The target is a DUF4406 domain-containing protein from Treponema.

Target sequence: MIVYISGPITGIKNNNTEAFYKMEKALKKSFEKLPYFKIVNPQRLAIRVDAYFKEISRVLKKEKRPRWEDYMRACIAELAGCSHVVVLENYKKSKGVKVELFLAKLLGIPIFFSLEELRNNYKKF

Starting nanobody binder, numbered sequentially along the chain: QLQLVESGGGLVQAGGSMRLSCAASRNVGFGVLGWHRQAPGKQRELVAKIFRGDTDYADSVKGRFTISRDNTKNTVYLQMNSLKVEDTAVYYCAAFGFSNFRTYWGQGTQVTVSS

A model of the two together, with the target as the first chain:
Amino acid sequence: MIVYISGPITGIKNNNTEAFYKMEKALKKSFEKLPYFKIVNPQRLAIRVDAYFKEISRVLKKEKRPRWEDYMRACIAELAGCSHVVVLENYKKSKGVKVELFLAKLLGIPIFFSLEELRNNYKKF
Amino acid sequence: QLQLVESGGGLVQAGGSMRLSCAASRNVGFGVLGWHRQAPGKQRELVAKIFRGDTDYADSVKGRFTISRDNTKNTVYLQMNSLKVEDTAVYYCAAFGFSNFRTYWGQGTQVTVSS
């Protein structure tokens, strides 16, 4: 089980970091004993993108900062390898979530709008 | 993983032109792409690098070589003009990628400039 956390980032206090990490903790508590359990958290992925652009800036001797598309490219690449998507609250106005849900539907990745919904679905297996 | 395959090398007369191509097996995204070369008995040296529209060149090739990128073909090019015998080397494509913060290398293509 590889779970992608989808949720709004732009225009929310602290880029909605608290909500992403709260969901991550809850997912670990629910599924940590499963073999091959992994969480893809966009907040952690954003940190890696920032670090990578620091290295690019060093190599080029010019300041390069990530754009929204750079974060989305990294997130989309990881989403493609996920088995499940869990969506945070207040997602309906998020451009990033709209893109992620559209791609999840195209790829046949099941989408869950709460942790309880995911728990109930997993038990069917 | 990511594979890089160079092509377009061969024999060319001094003062001539040649275009090298490097096909990537997948989209390298926001990677830094470049060309290096290794002449016999010398260390591998940077020739050119590109990140989006930003380019940089070794002093020895400035004004003669142009690096470019076609994202629709996952291909990076090196246009080499006004070639000199000193440009004779094996040319390697390189990509610095996000996944592991490491450089991927092609197998190289021989460029020989005859006088």

All structures and binding outcomes below are computational estimates, and none has been measured.

## Mutant 1: positions 51, 52 and 101

Applied to the starting binder, swapping F to V at position 51, R to N at position 52 and F to W at position 101 is predicted to disfavor binding. Originally, F51 rests against target F53, I56, L60 and K64, R52 forms a salt bridge with target D70, and F101 covers target A51 and Y52. The mutant cannot be placed reliably, so lost packing and charge pairing are only plausible causes. The starting design stays.

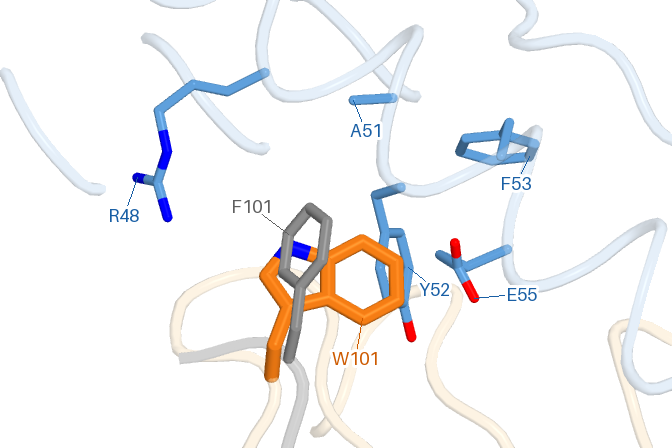
F to W at position 101, overlaid on the earlier pose, with the old side chain gray, the new one orange and target residues, including A51, Y52 and E55, blue. Each close-up shows one of several predicted models, with close polar atoms joined by dashes; the text follows the consensus of the predictions, so the two can differ.

## Mutant 2: position 56

Once D to L at position 56 is in the sequence, predicted affinity is higher. The aspartate, in CDR2, has no lasting partner, whereas leucine grazes target V59 and L60, a nonpolar patch that probably suits it better than a charge. Nearby, binder D54 gains a salt bridge to target K62, and binder K49 loses its hydrogen bond to the backbone of target V59. The swap is kept.

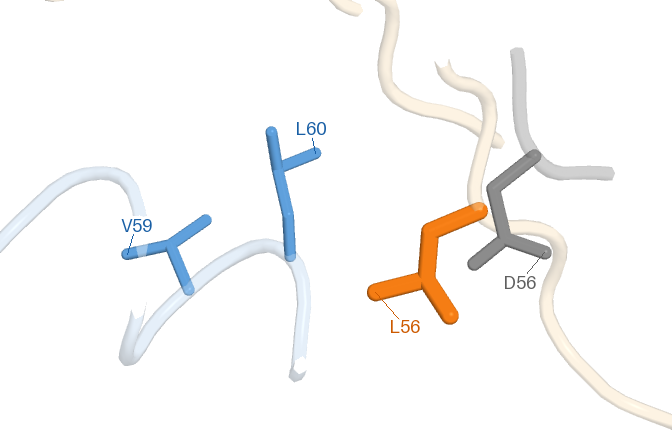
D to L at position 56, beside target V59 and L60.

## Mutant 3: positions 49, 54 and 98

The computed verdict on K to V at position 49, D to Q at position 54 and F to D at position 98 is greatly reduced binding, and the swaps are dropped. No dependable complex emerges. Glutamine cannot keep the salt bridges from binder D54 to target K62 and K64, and valine may not reach target V59 as K49 does. Aspartate is probably also costly to bury where F98 lies among target R48, V49, Y52 and A74.

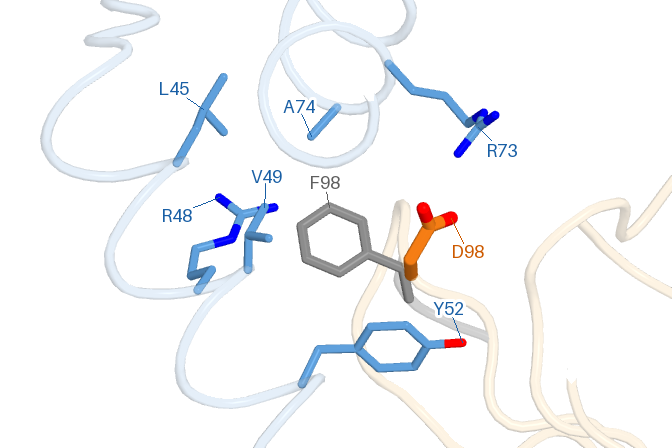
F to D at position 98, with target R48, V49, Y52 and A74.

## Mutant 4: positions 52, 56 and 101

The mutant with R to Y at position 52, L to D at position 56 and F to I at position 101 shows far poorer predicted binding than the best design so far and is discarded. Its position on the target is uncertain. It removes the charge that pairs with target D70, undoes the favorable leucine and takes a ring away from target A51 and Y52, any of which may contribute.

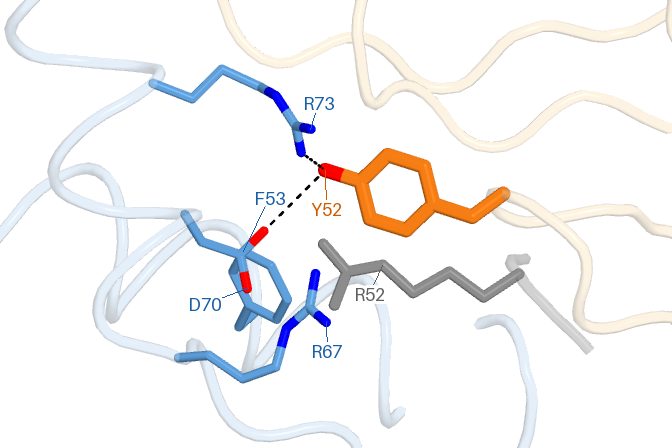
R to Y at position 52, with target F53, R67, D70 and R73.

## Mutant 5: positions 51 and 98

Swapping F to P at position 51 and F to N at position 98 seems to diminish predicted affinity sharply, and neither swap is kept. The new contacts cannot be assigned with confidence. Both lost rings pack against the target's helical surface, F51 around I56 and F98 around V49. Proline, which also restricts the backbone, and small, polar asparagine are unlikely to reproduce that packing.

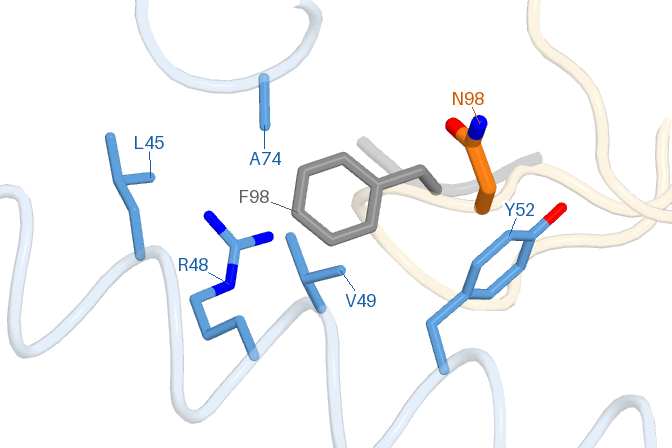
F to N at position 98, overlaid on the earlier pose, with target R48, V49, Y52 and A74.

## Mutant 6: position 101

Applied to the best design so far, F to M at position 101 is roughly binding-neutral in the prediction. Methionine keeps the contact with target Y52 but gives up the one with A51. A flexible nonpolar chain can apparently stand in for the ring here, but it brings no clear gain, and F101 stays.

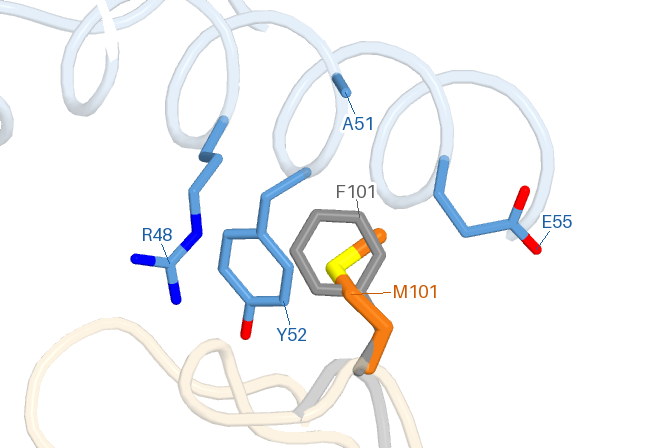
F to M at position 101, with target R48, A51, Y52 and E55.

## Mutant 7: positions 31 and 97

Once G to V at position 31 and G to T at position 97 are in the sequence, affinity is expected to be higher. Both positions only brush target Y52, before and after, so the contacts do not explain the gain. Replacing flexible glycines may steady CDR1 and CDR3, although neither swap can be credited alone. Both are carried forward.

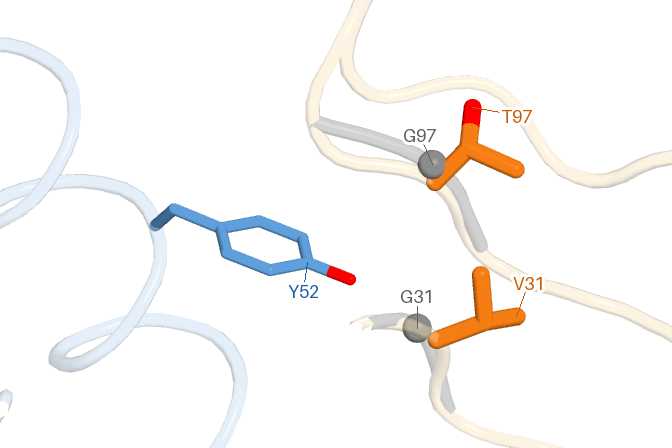
G to V at position 31 and G to T at position 97, near target Y52.

## Mutant 8: position 101

The modelled verdict on F to I at position 101 is reduced binding, so phenylalanine remains. Isoleucine holds on to target Y52 and loses A51. Methionine loses the same contact without a clear penalty, so that loss is not a sufficient explanation. The branched shape of isoleucine may fit less easily in this version of the loop.

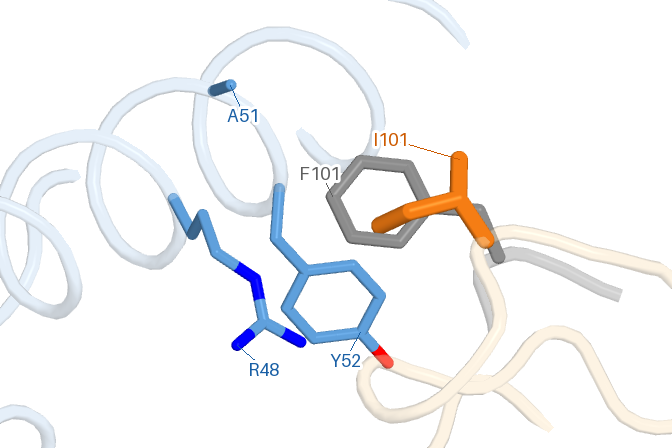
F to I at position 101, with target R48, A51 and Y52.

## Mutant 9: positions 31 and 96

The mutant with V to S at position 31 and F to L at position 96 shows better predicted binding and becomes the best design so far. Serine, like valine, only skims target Y52. Leucine preserves the packing and backbone hydrogen bond with Y52 but lacks the ring's contact with target E55. A smaller side chain may sit more comfortably here, though no new contact accounts for the gain and either swap could be responsible.

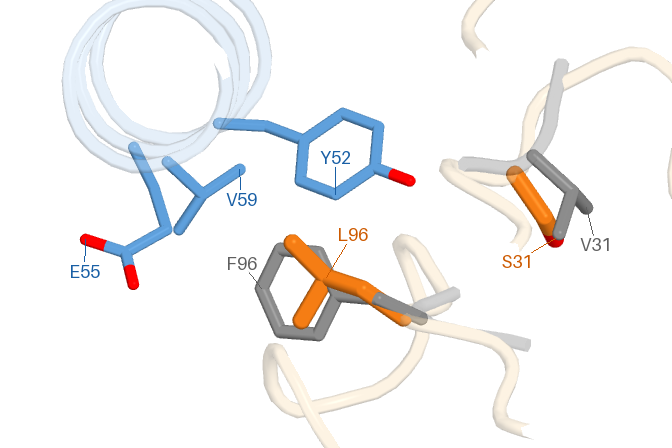
F to L at position 96 and V to S at position 31, with target Y52, E55 and V59.

## Mutant 10: positions 32 and 56

Swapping V to Y at position 32 and L to Y at position 56 seems to diminish computed affinity severely, and both swaps are rejected. Beforehand, binder V32 fits against target I56 and V59, and binder L56 has settled against target L60 and K61. The mutant has no reliable bound arrangement, perhaps because tyrosine is too bulky for one or both sites.

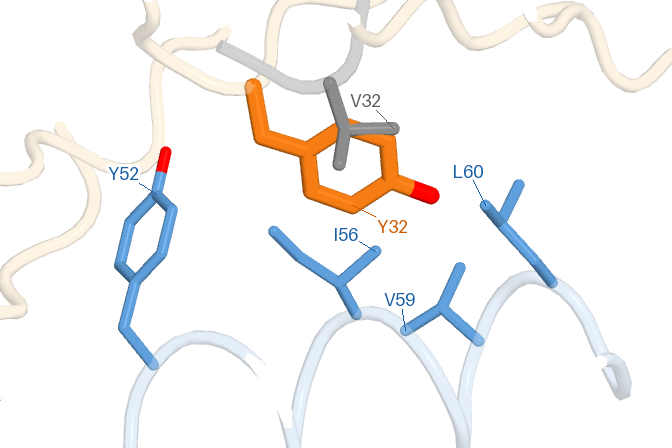
V to Y at position 32, with target Y52, I56, V59 and L60.

## Mutant 11: positions 31 and 97

Applied to the best design so far, swapping S to G at position 31 and T to A at position 97 is predicted to disfavor binding strongly. The faint contacts with target Y52 persist and offer no explanation. As in mutant 7, the pair with more side chain fares better than the glycine-containing one, which suggests a role in loop shape. Binder S31 and T97 stay.

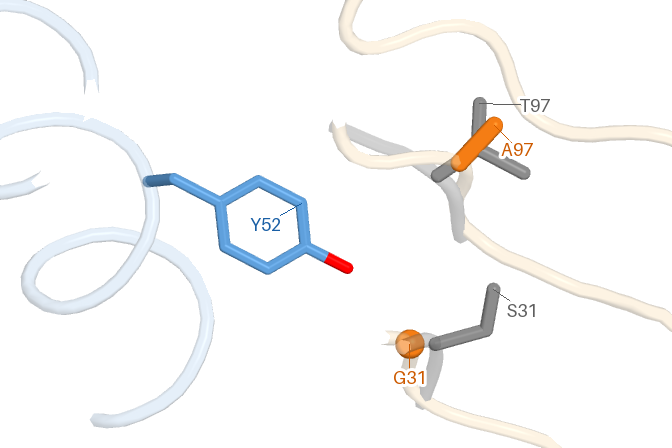
S to G at position 31 and T to A at position 97, near target Y52.

## Mutant 12: positions 96 and 97

Once L to F at position 96 and T to N at position 97 are in the sequence, predicted affinity is lower, and the mutant is set aside. Phenylalanine regains target E55 and keeps the interactions with Y52, while asparagine touches Y52 as lightly as threonine does. Added contact is thus no guarantee of improvement. The cost could lie in the larger ring, the loss of threonine or both.

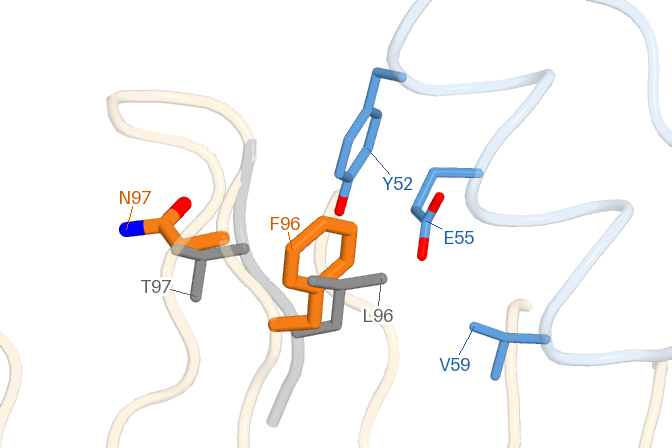
L to F at position 96 and T to N at position 97, with target Y52, E55 and V59.

## Mutant 13: positions 31 and 53

The predicted verdict on S to D at position 31 and G to S at position 53 is reduced binding, so neither is adopted. Binder residue 31 still grazes target Y52, and binder residue 53 still has no stable partner. The changes appear next door: binder F30 stops packing against target Y52, while binder V32 gains a backbone hydrogen bond to it. CDR1 may have shifted unfavorably.

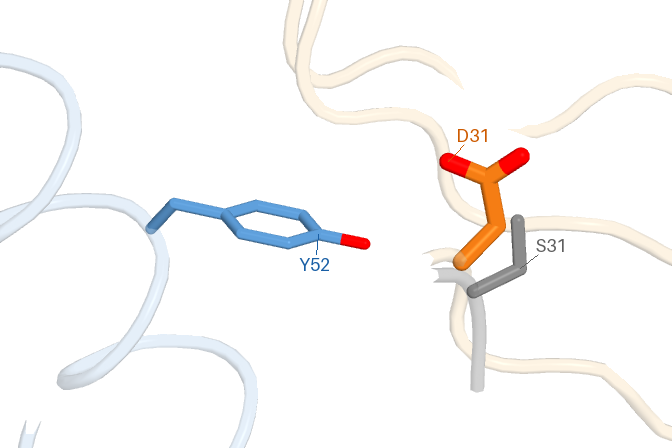
S to D at position 31, near target Y52.

## Mutant 14: positions 98 and 101

The mutant with F to V at position 98 and F to Y at position 101 shows much poorer modelled binding and is not kept. Valine retains target Y52 but no longer reaches R48, V49 or A74. Tyrosine trades target A51 for E55 and adds a hydrogen bond to the backbone of Y52. Binder F30 also loses its packing with target Y52, F53 and D70. The lost packing in both loops probably outweighs the new bond.

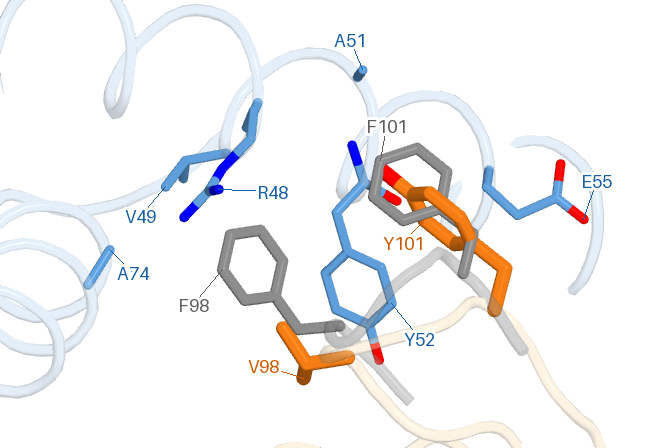
F to Y at position 101 and F to V at position 98, with target R48, V49, A51, Y52, E55 and A74.

## Mutant 15: position 30

Swapping F to Y at position 30 seems to leave predicted affinity essentially intact. Either ring lies against target Y52, F53, D70 and R73, and the backbone hydrogen bond to Y52 persists. The shared aromatic ring appears to do the work, with little help from the hydroxyl. The best design so far is unchanged.

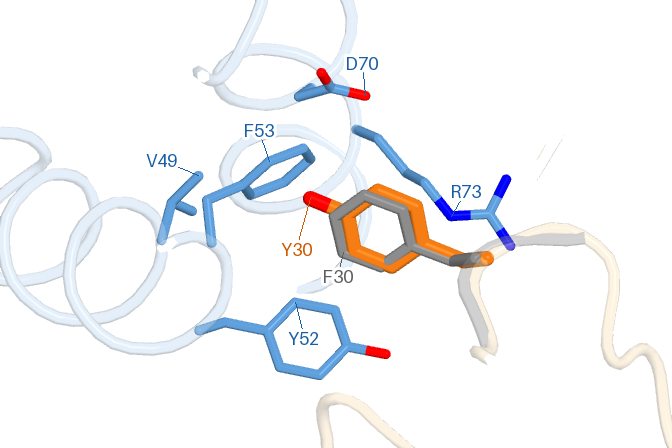
F to Y at position 30, with target Y52, F53, D70 and R73.

## Mutant 16: positions 31 and 52

Applied to the best design so far, swapping S to T at position 31 and R to T at position 52 heavily disfavors computed binding, and both are dropped. Binder T52 merely brushes target K64, and the salt bridge to target D70 is gone. Binder residue 31 keeps its slight contact with target Y52, to which binder V32 gains a backbone hydrogen bond. The lost charge pair is a likely cause, though it is not tested alone.

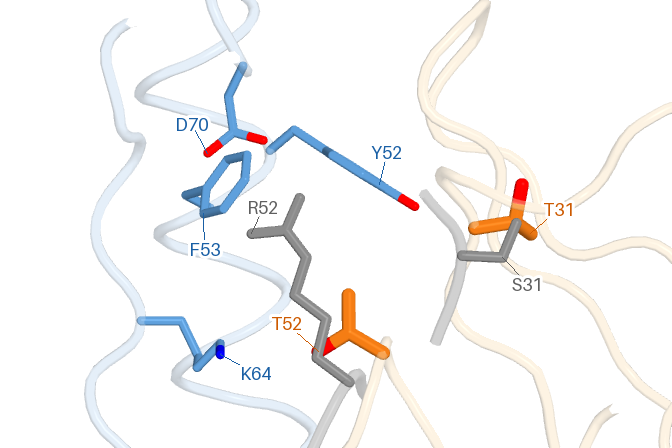
R to T at position 52 and S to T at position 31, with target Y52, F53, K64 and D70.

## Mutant 17: positions 30, 100 and 101

Once F to Y at position 30, N to G at position 100 and F to I at position 101 are in the sequence, predicted affinity is higher, and all three are carried forward. Binder Y30 keeps target Y52, F53 and R73 but loses D70, and glycine gives up a marginal contact with target R48. Binder I101 now packs against target A51, Y52 and E55, reaching more of the helix than in mutant 8. Glycine may let CDR3 seat the isoleucine better, but position 30 also changes, and the background differs at 31 and 96.

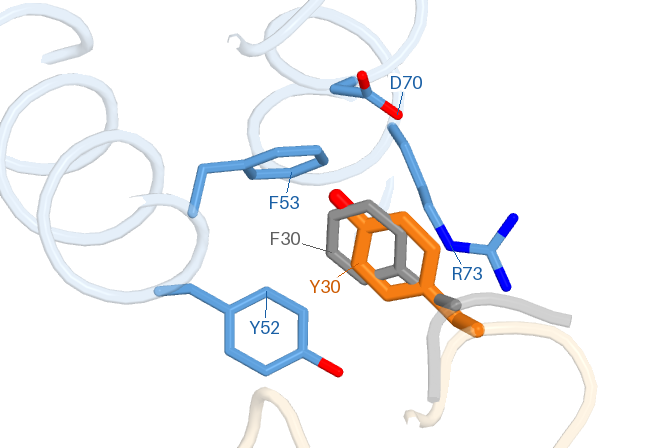
F to Y at position 30, beside target Y52, F53, D70 and R73.

## Mutant 18: positions 31 and 96

The computed verdict on S to R at position 31 and L to F at position 96 is greatly reduced binding, and the pair is discarded. Before the swaps, S31 lightly touches target Y52, and L96 nestles against target Y52, E55 and I56. Afterward, no trustworthy placement is found. Enlarging both side chains may crowd the space around target Y52.

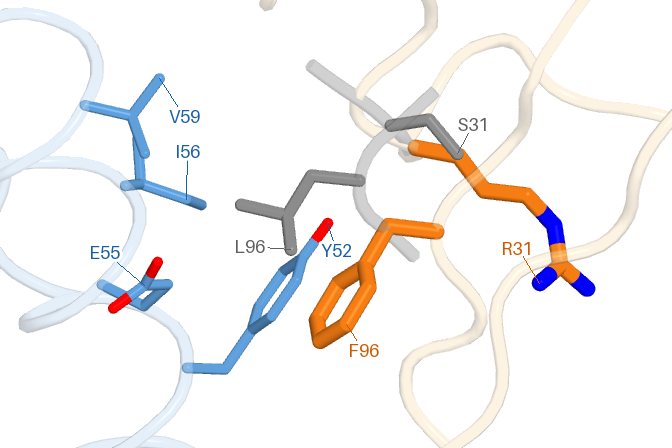
L to F at position 96 and S to R at position 31, with target Y52, E55, I56 and V59.

## Mutant 19: position 29

The mutant with G to A at position 29 shows essentially unchanged predicted binding. Neither residue makes lasting contact with the target, and CDR1 apparently tolerates the added methyl group. Glycine is retained.

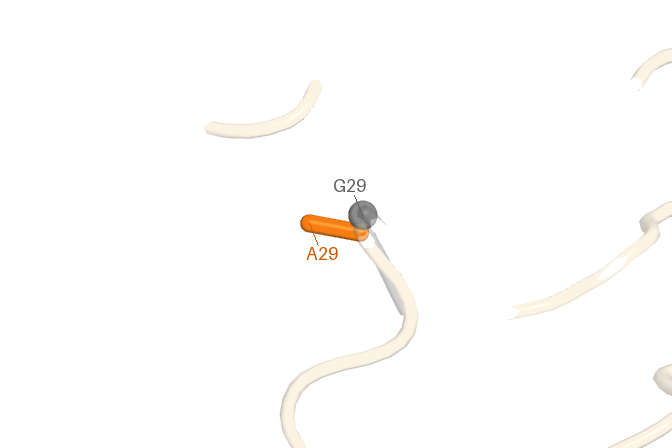
G to A at position 29, with no target residue close enough to be drawn.

## What the target asks of a binder

The best design overall is mutant 17, with a confidently modelled interface and far better predicted binding than the start. It carries the new residues Y30, S31, L56, L96, T97, G100 and I101.

Final sequence: QLQLVESGGGLVQAGGSMRLSCAASRNVGYSVLGWHRQAPGKQRELVAKIFRGDTLYADSVKGRFTISRDNTKNTVYLQMNSLKVEDTAVYYCAALTFSGIRTYWGQGTQVTVSS

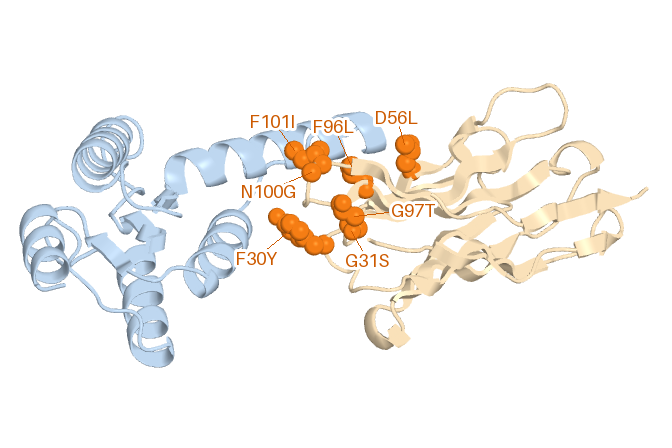
The final complex, with the target pale blue, the binder pale orange and side chains that differ from the start as orange spheres.

The predictions favor a binder that surrounds target Y52 with aromatic and aliphatic side chains: F or Y at 30, leucine at 96, phenylalanine at 98 and a nonpolar residue at 101, where the best choice depends on the surrounding sequence. Positions 30 and 96 add backbone hydrogen bonds to that tyrosine. Farther along the helix, binder V32, F51 and L56 cover the patch formed by target I56, V59 and L60. Complementary charges complete the favored interface, with binder R52 facing target D70 and binder D54 facing target K62 and K64. Serine at 31 and threonine at 97 are favored despite little contact, possibly for loop shape.

The predictions argue against shrinking the rings at binder positions 51 and 98, removing the charges at 52 and 54, putting tyrosines at 32 and 56, or trimming 31 and 97 to glycine and alanine. Each of these warnings comes from combined swaps, so the share of any single position remains uncertain.